The target was the divalent-cation tolerance protein CutA from Cyanophyceae.

Target sequence: MDDKTTPDTLAVVMTTVGSEAEAHRLAHTLVAERYVACAQVLPGITSYYRWQGSLQTDAEFLILLKLPATAYPRLEQRLRELHPYAEPEILALAATQVSTTYLAWARDQVG

Starting minibinder: SMSDAEIIRETKRVLRRYRKAARDLGIEPRLTRNNSYFAEEYIKALRKAEDPEEKRELKEAMERVIRKLERAIRDAEEAAAQ

A model of the two together, with the target as the first chain:
């Protein structure tokens, strides 16, 4: 039975970490434990933010996670546990369109 | 489970160890800022909280940050021993 507040589509979840080793660990673990269908690690990002009144620049790694949107709560709980940051950046975006065969494949990988 | 006072004391103890390790051995700056800032924010929030469910959630967050701080200390110590 579909929940109208959780769309029946693919979610893309974004998070960042400060080291390649941590990015690999998160990506490998989440796929292996079947929390996500796919994880992609993007190196070479620079995060700009203010801290105590000054601009910071940090090299980081962006992680893109793909999973059925209905499975997001279980992923978030596990990701918060695994993530090295106390309060990590975790953003979930629902795809407005996704191929039906890709979504079906993604559903088979999660759970 | 730990009382409010017990988990506050433990969080402060581990945070002191963490700050020493960060100074002495080096820990990645964004990790240090995030973990230190939120460890202190959890302490402040727990002292103000009156709702038992809010307290439970804060204590769970504090237990998680303690484990993350301890792991960061161990990783830094292992790297220094190399």

All structures and binding effects here were computed, and none were measured.

The first mutant combined V65L and L69M in the binder's third helix. V65 rested against target A86, while L69 had no steady contact with CutA. This variant showed improved predicted binding and became the baseline. L65 still touched A86, M69 stayed out of the interface, and binder F38 now reached A86 too. The longer leucine may have filled the space beside that target loop better, although an indirect effect of M69 could not be excluded.

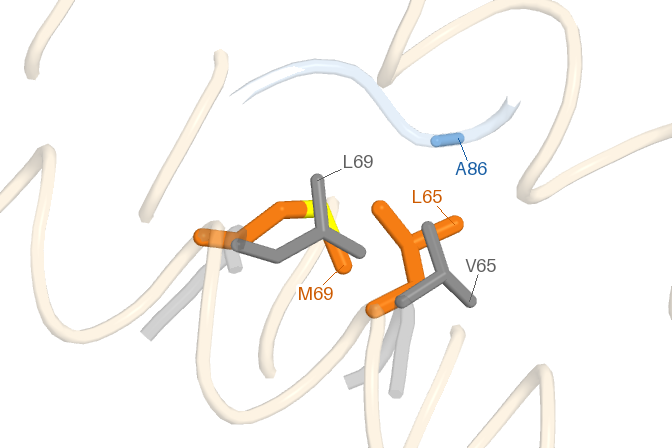
V65L and L69M near target A86, with old side chains in gray, new ones in orange and target residues in blue. Only one of the repeated predictions is pictured each time, with dashes for its possible hydrogen bonds; some don't hold up in repeat predictions, and the text doesn't count them.

Next came Y42F in helix 2, together with L65F. The tyrosine had hydrogen-bonded to target E87, and the leucine had leaned on A86. Under these changes, predicted binding was far worse. The model could not place the binder with confidence, leaving no new contacts to inspect. Losing the tyrosine hydroxyl and crowding A86 with a rigid ring were both plausible causes.

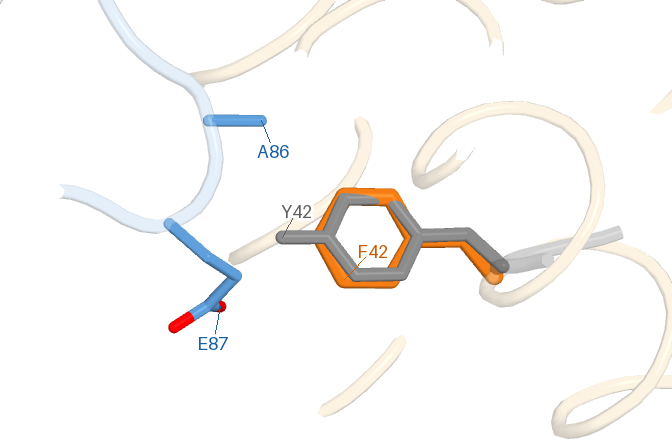
Y42F, shown with target A86 and E87.

N34H was paired with A61K. In helix 2, N34 lay against target Y85 and hydrogen-bonded to the backbone of A86 and E87; A61, in helix 3, made no lasting contact. Versus the baseline, this mutant was predicted to bind tighter, and both changes were carried forward. H34 kept the asparagine's interactions and added packing against A86 and E87, while K61 formed a salt bridge with E87. Target D58 also switched its salt bridge from binder R33 to R30. Either the ring's broader contact or the new charge pair could have supplied the gain.

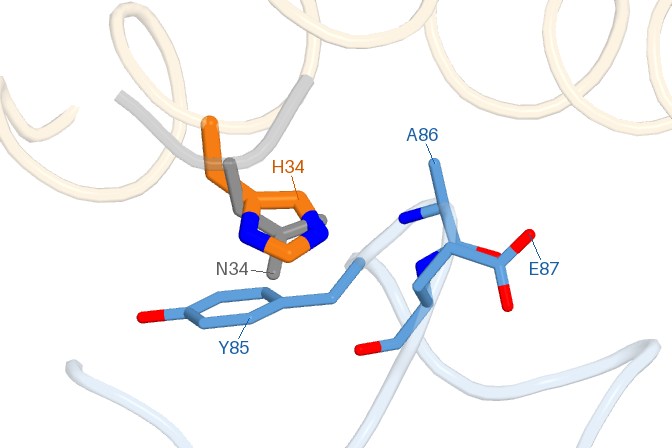
N34H beside target Y85, A86 and E87.

The following mutant carried F38L and R71M. F38 had covered target A86 and E87, and R71 had formed a salt bridge with target E22 while sitting near the like-charged R25. As a result of the pair, predicted affinity decreased sharply. No reliable bound arrangement emerged. Any relief from repulsion by R25 was presumably outweighed by losing the aromatic surface, the salt bridge or both.

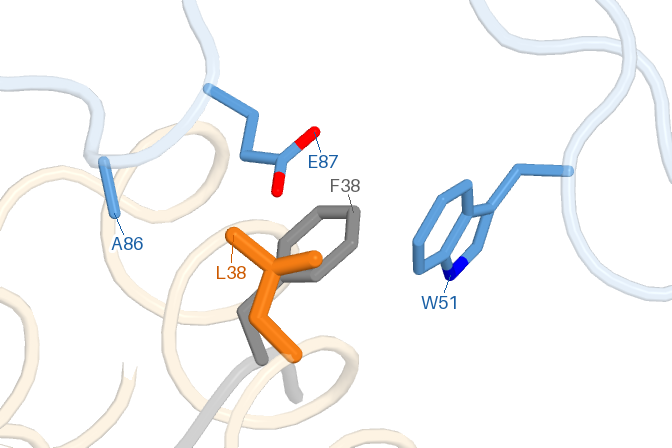
F38L with target W51, A86 and E87.

L31K and H34N changed neighbouring turns of helix 2, where L31 touched target P84 and Y85, and H34 lay along Y85 through E87. What this did to modelled binding was essentially nothing, so the baseline stayed. K31 preserved the leucine's packing, probably through its hydrocarbon stem, and added a salt bridge to target E22. N34 kept the backbone hydrogen bonds but no longer packed against A86 or E87. A gain and a loss may have cancelled.

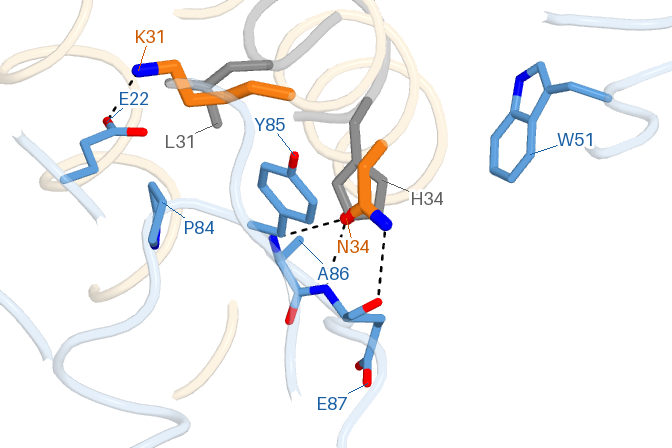
L31K and H34N among target E22, W51 and P84 through E87.

H34Y and R71W put large aromatics in place of the histidine on the target's Y85 to E87 backbone and the arginine paired with target E22. The mutant's predicted affinity came out behind the baseline. Y34 touched target W51 and Y85 but made no backbone hydrogen bonds, and W71 lay against target R25 with the salt bridge gone. Binder K68 also lost its bond to the Y85 backbone. The new packing apparently did not repay the lost polar interactions.

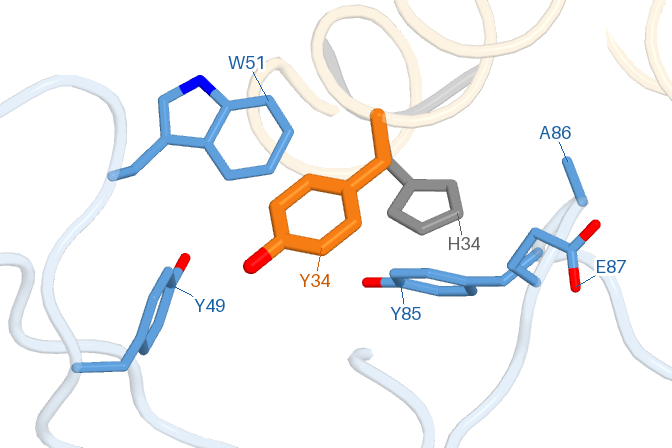
H34Y with target Y49, W51, Y85, A86 and E87.

R33Y arrived with L65W. R33 had hydrogen-bonded to target Y49 and Q56 and rested on W51, while L65 sat against target A86. The variant showed greatly reduced binding in the prediction. Y33 only grazed W51, W65 hardly reached A86, and binder K68 traded the backbone of target Y85 for that of E81. Tyrosine probably lacked arginine's flexible reach, and tryptophan may have been too bulky to settle where leucine had.

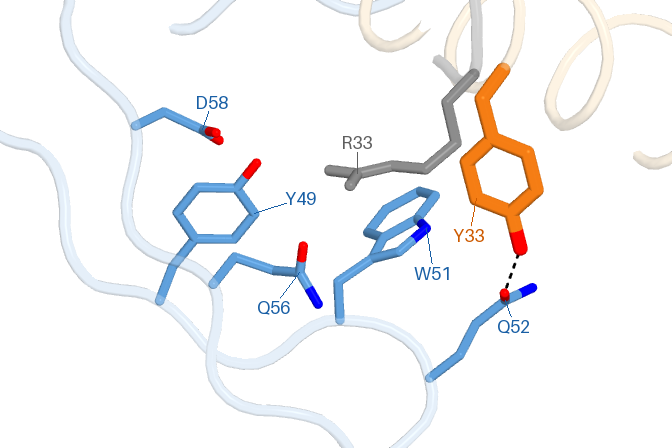
R33Y near target Y49, W51, Q52, Q56 and D58.

Another mutant joined R30D to Y42F. R30 had lain against target Y49 and Y85 and formed salt bridges with D58 and E60, and Y42 had bonded to target E87. With these changes, computed binding was worse. D30 put a negative charge next to D58, and F42 touched E87 without a hydrogen bond. Charge reversal beside an acidic patch was a likely penalty, though the missing hydroxyl could have contributed.

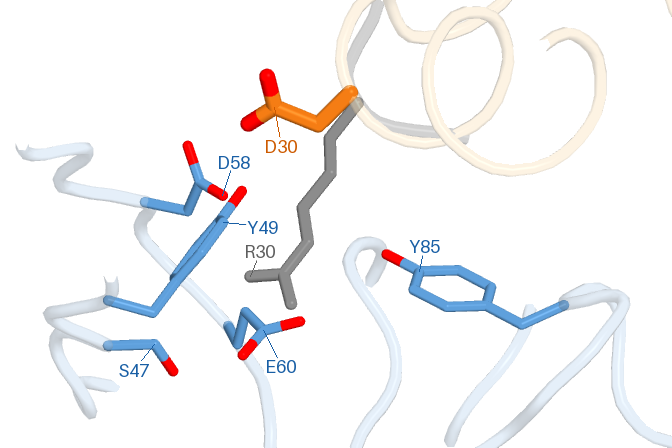
R30D facing target S47, Y49, D58, E60 and Y85.

E10K was then tested with H34N. E10, in helix 1, had no regular target partner, whereas H34 contacted target Y85, A86 and E87. Compared with the baseline, the mutant was predicted to bind more weakly. K10 found no partner either, N34 gave up the packing on A86 and E87, and target D58 paired with binder R33 instead of R30. The reduced packing offered the most visible explanation, but a longer-range effect of the charge reversal remained possible.

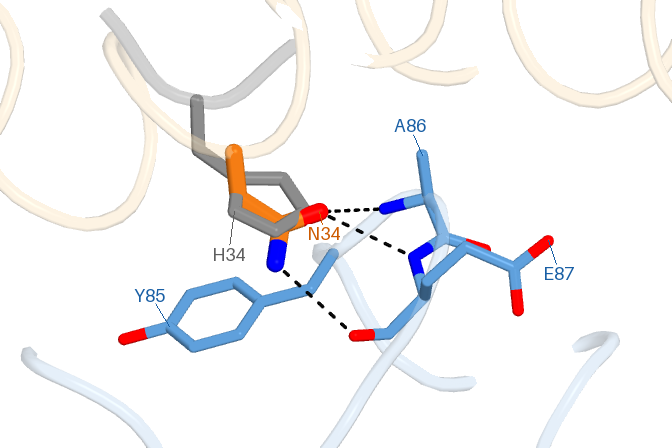
H34N alongside target Y85, A86 and E87.

R30V and F38N shortened the arginine that reached target Y49, D58, E60 and Y85 and replaced the ring over target A86 and E87. Expected affinity decreased as a result. V30 touched only D58, and N38 only A86. Binder R33 picked up a salt bridge to D58 but lost its hydrogen bond to target Q56. Valine could not pair with the acids and asparagine offered less surface, so both changes may have cost something.

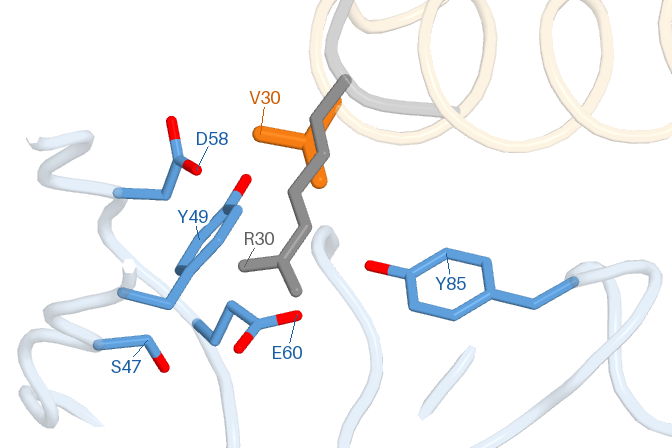
R30V with target S47, Y49, D58, E60 and Y85.

N35D and Y37F both left side-chain shape nearly intact. N35 had hydrogen-bonded to the backbone of target P84 and A86, and Y37 had rested on target W51. Their effect on predicted binding was to reduce it severely. D35 kept the bond to A86 but lost P84, while F37 still met W51 and also touched target Q52. Aspartate lacks the amide group that donates hydrogen bonds, and its charge may have been poorly tolerated against the loop. The share due to Y37F was not isolated.

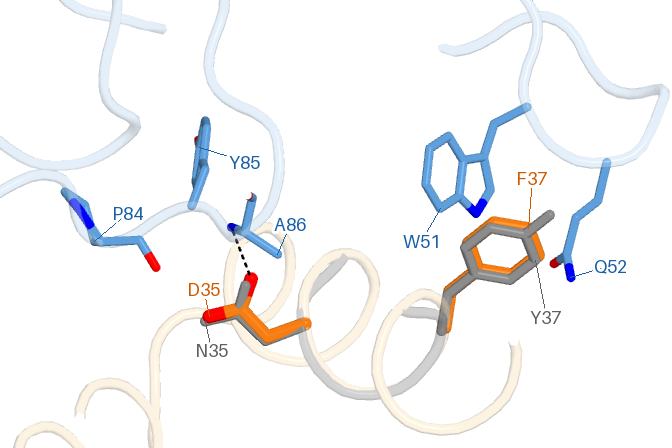
N35D and Y37F with target W51, Q52, P84, Y85 and A86.

Y37F was also combined with H34Q, altering the tyrosine on target W51 and the histidine along target Y85 to E87. Set against the baseline, computed affinity came out far behind. Q34 retained the backbone bonds but packed only against Y85, and F37 stayed on W51. As in the previous mutant, binder R33 gained a salt bridge to target D58 and lost its bond to Q56. The shared Y37F cast suspicion on losing the hydroxyl, although the contacts showed no specific job for it.

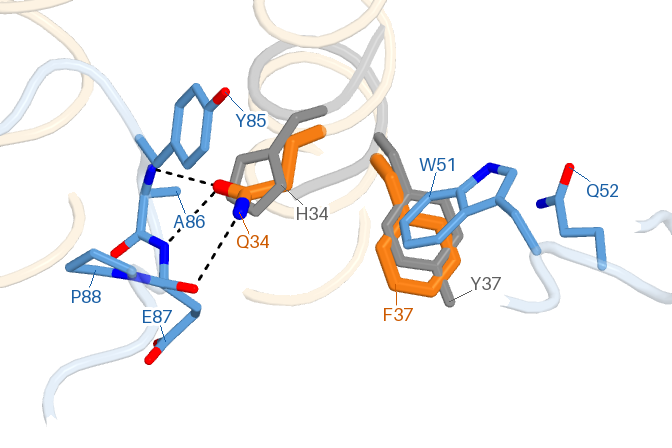
H34Q and Y37F near target W51, Q52 and Y85 through P88.

L31E with H34N replaced the leucine on target P84 and Y85 with an acid, and again exchanged the histidine on Y85 to E87. This variant showed roughly unchanged predicted binding and was not kept. E31 packed where leucine had, and N34 held the backbone bonds with less packing. Since lysine and glutamate had fared alike alongside N34, the side chain's stem may have mattered more than its charge at position 31.

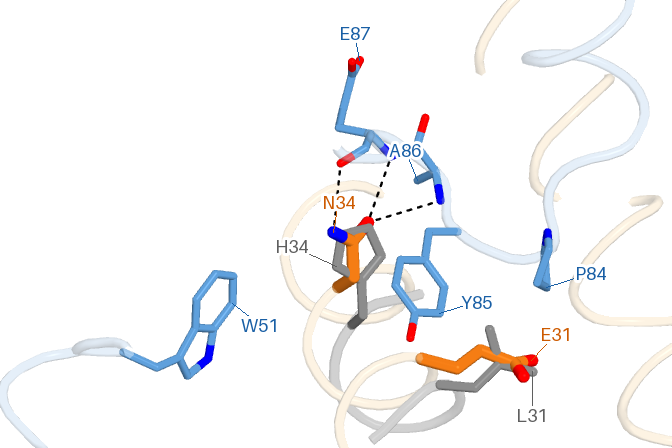
L31E and H34N beside target W51 and P84 through E87.

H34N next appeared with S36A. S36 made no consistent target contact, unlike H34 on the target's Y85 to E87 stretch. Under this pair, modelled binding was worse. A36 remained out of contact, and N34 again lost packing against A86 and E87. Together with the E10K mutant, this suggested that asparagine was a poorer fit than histidine, and that K31 and E31 might each have compensated for it. H34N was never tested alone, however.

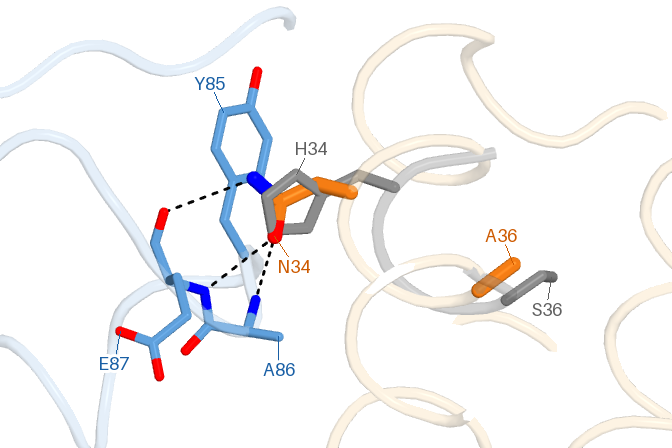
H34N and S36A with target Y85, A86 and E87.

L31R and H34V revisited the leucine against target P84 and Y85 and the histidine bonded to the backbone of target A86 and E87. Versus the baseline, the mutant was predicted to bind tighter, and it became the new baseline. R31 kept the packing and reached target E22, both lying against it and forming a salt bridge. V34 only brushed target W51 and Y85 to E87. Elsewhere, binder E28 gained a hydrogen bond to target S19, and binder R33 touched Q56 and took over the D58 salt bridge from R30. Arginine's reach and these adjustments may have driven the gain; the backbone bonds from position 34 were evidently dispensable here.

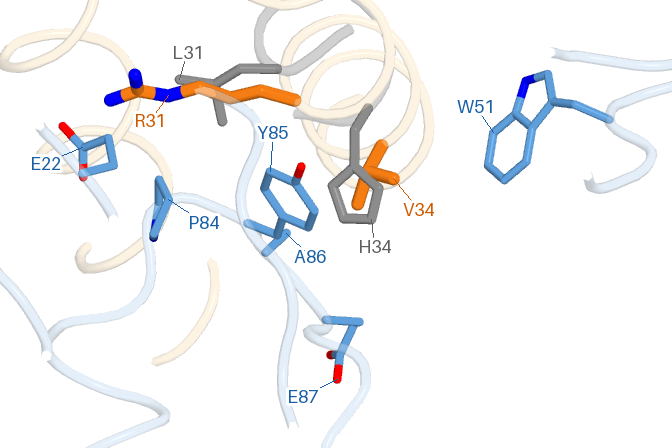
L31R and H34V among target E22, W51 and P84 through E87.

M2E and E28K changed loop residues of the binder. M2 had no stable contact, while E28 sat against target G18 and S19 and hydrogen-bonded to the serine. Predicted affinity fell steeply as a result. E2 made no steady contact, K28 scarcely met G18, and binder R71 lost its salt bridge to target E22. Lysine probably could not replace glutamate as a hydrogen-bond acceptor, which may have loosened this edge of the interface.

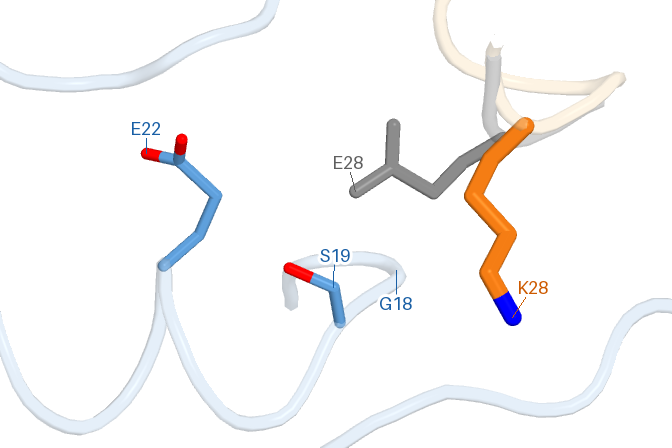
E28K near target G18, S19 and E22.

Y37N was coupled with K61Y. Y37 lay on target W51, and K61 by now only skimmed target E87. What the mutant did to expected binding was reduce it drastically, with no trustworthy placement on CutA. Removing the aromatic partner of W51 seemed the likelier cause, given how little K61 touched, but a bulky tyrosine at 61 could also have interfered.

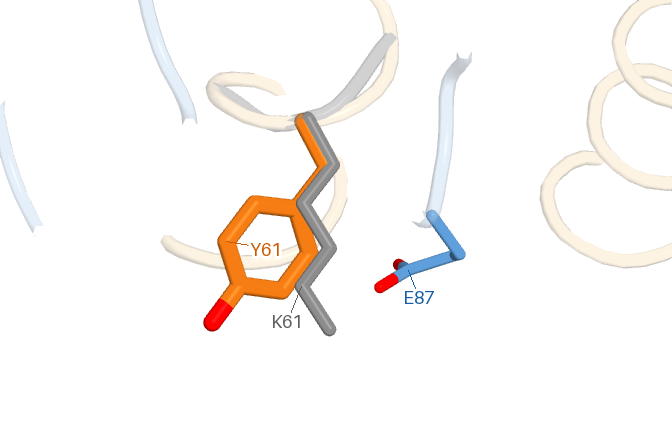
K61Y near target E87, with the mutant overlaid on the baseline's pose.

N35I and K68L put hydrophobic side chains where N35 had bonded to the backbone of target P84 and A86, and K68 to that of target R80, H83 and Y85. Predicted affinity came out far behind the baseline. The modelled complex was too uncertain to read contacts from. Neither new side chain could form hydrogen bonds, so the target's backbone groups would probably have been covered without polar partners.

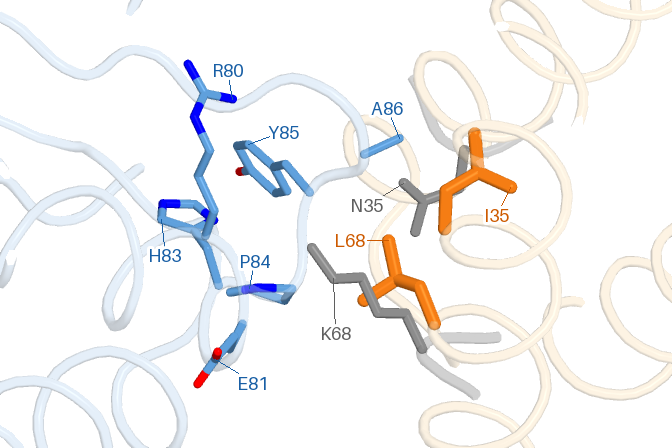
N35I and K68L with target R80, E81 and H83 through A86.

The best design overall carried L31R, N34V, A61K, V65L and L69M relative to the start. It was predicted to bind far better than the starting minibinder, with a confidently modelled interface.

Final sequence: SMSDAEIIRETKRVLRRYRKAARDLGIEPRRTRVNSYFAEEYIKALRKAEDPEEKRELKEKMERLIRKMERAIRDAEEAAAQ

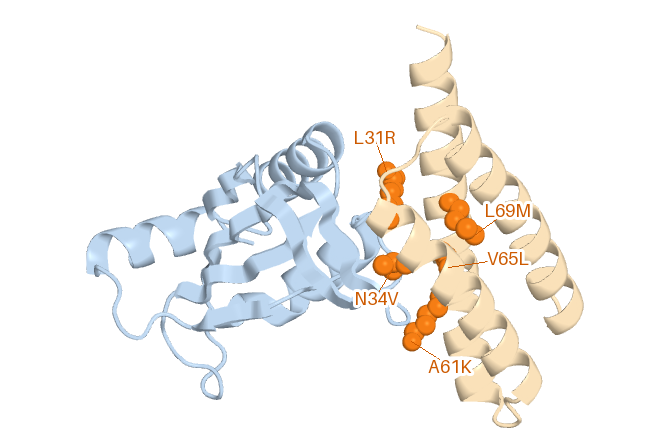
The final complex, with the target in pale blue, the binder in pale orange and side chains that differ from the start as orange spheres.

Taken together, the predictions favored a binder that held the target's H83 to E87 loop with helices 2 and 3. That meant hydrogen-bond donors for its backbone at binder N35 and K68, an aromatic F38 and a medium-sized aliphatic L65 against A86, and Y42 bonded to E87. Along the target's strands, they favored binder R30 and R33 for target Y49, Q56, D58 and E60, and binder Y37 against target W51. Binder E28 suited target S19, while a long side chain at 31 covered target P84 and Y85. The best pairing there was arginine at 31, reaching target E22, with a small valine at 34.

The predictions disfavored mutants with large aromatics at binder positions 33 or 65, short or acidic residues at 30, lysine at 28, or replacements for N35, Y37, F38, Y42, K68 or R71. Because every mutant carried a pair of changes, these preferences for individual positions remained inferences.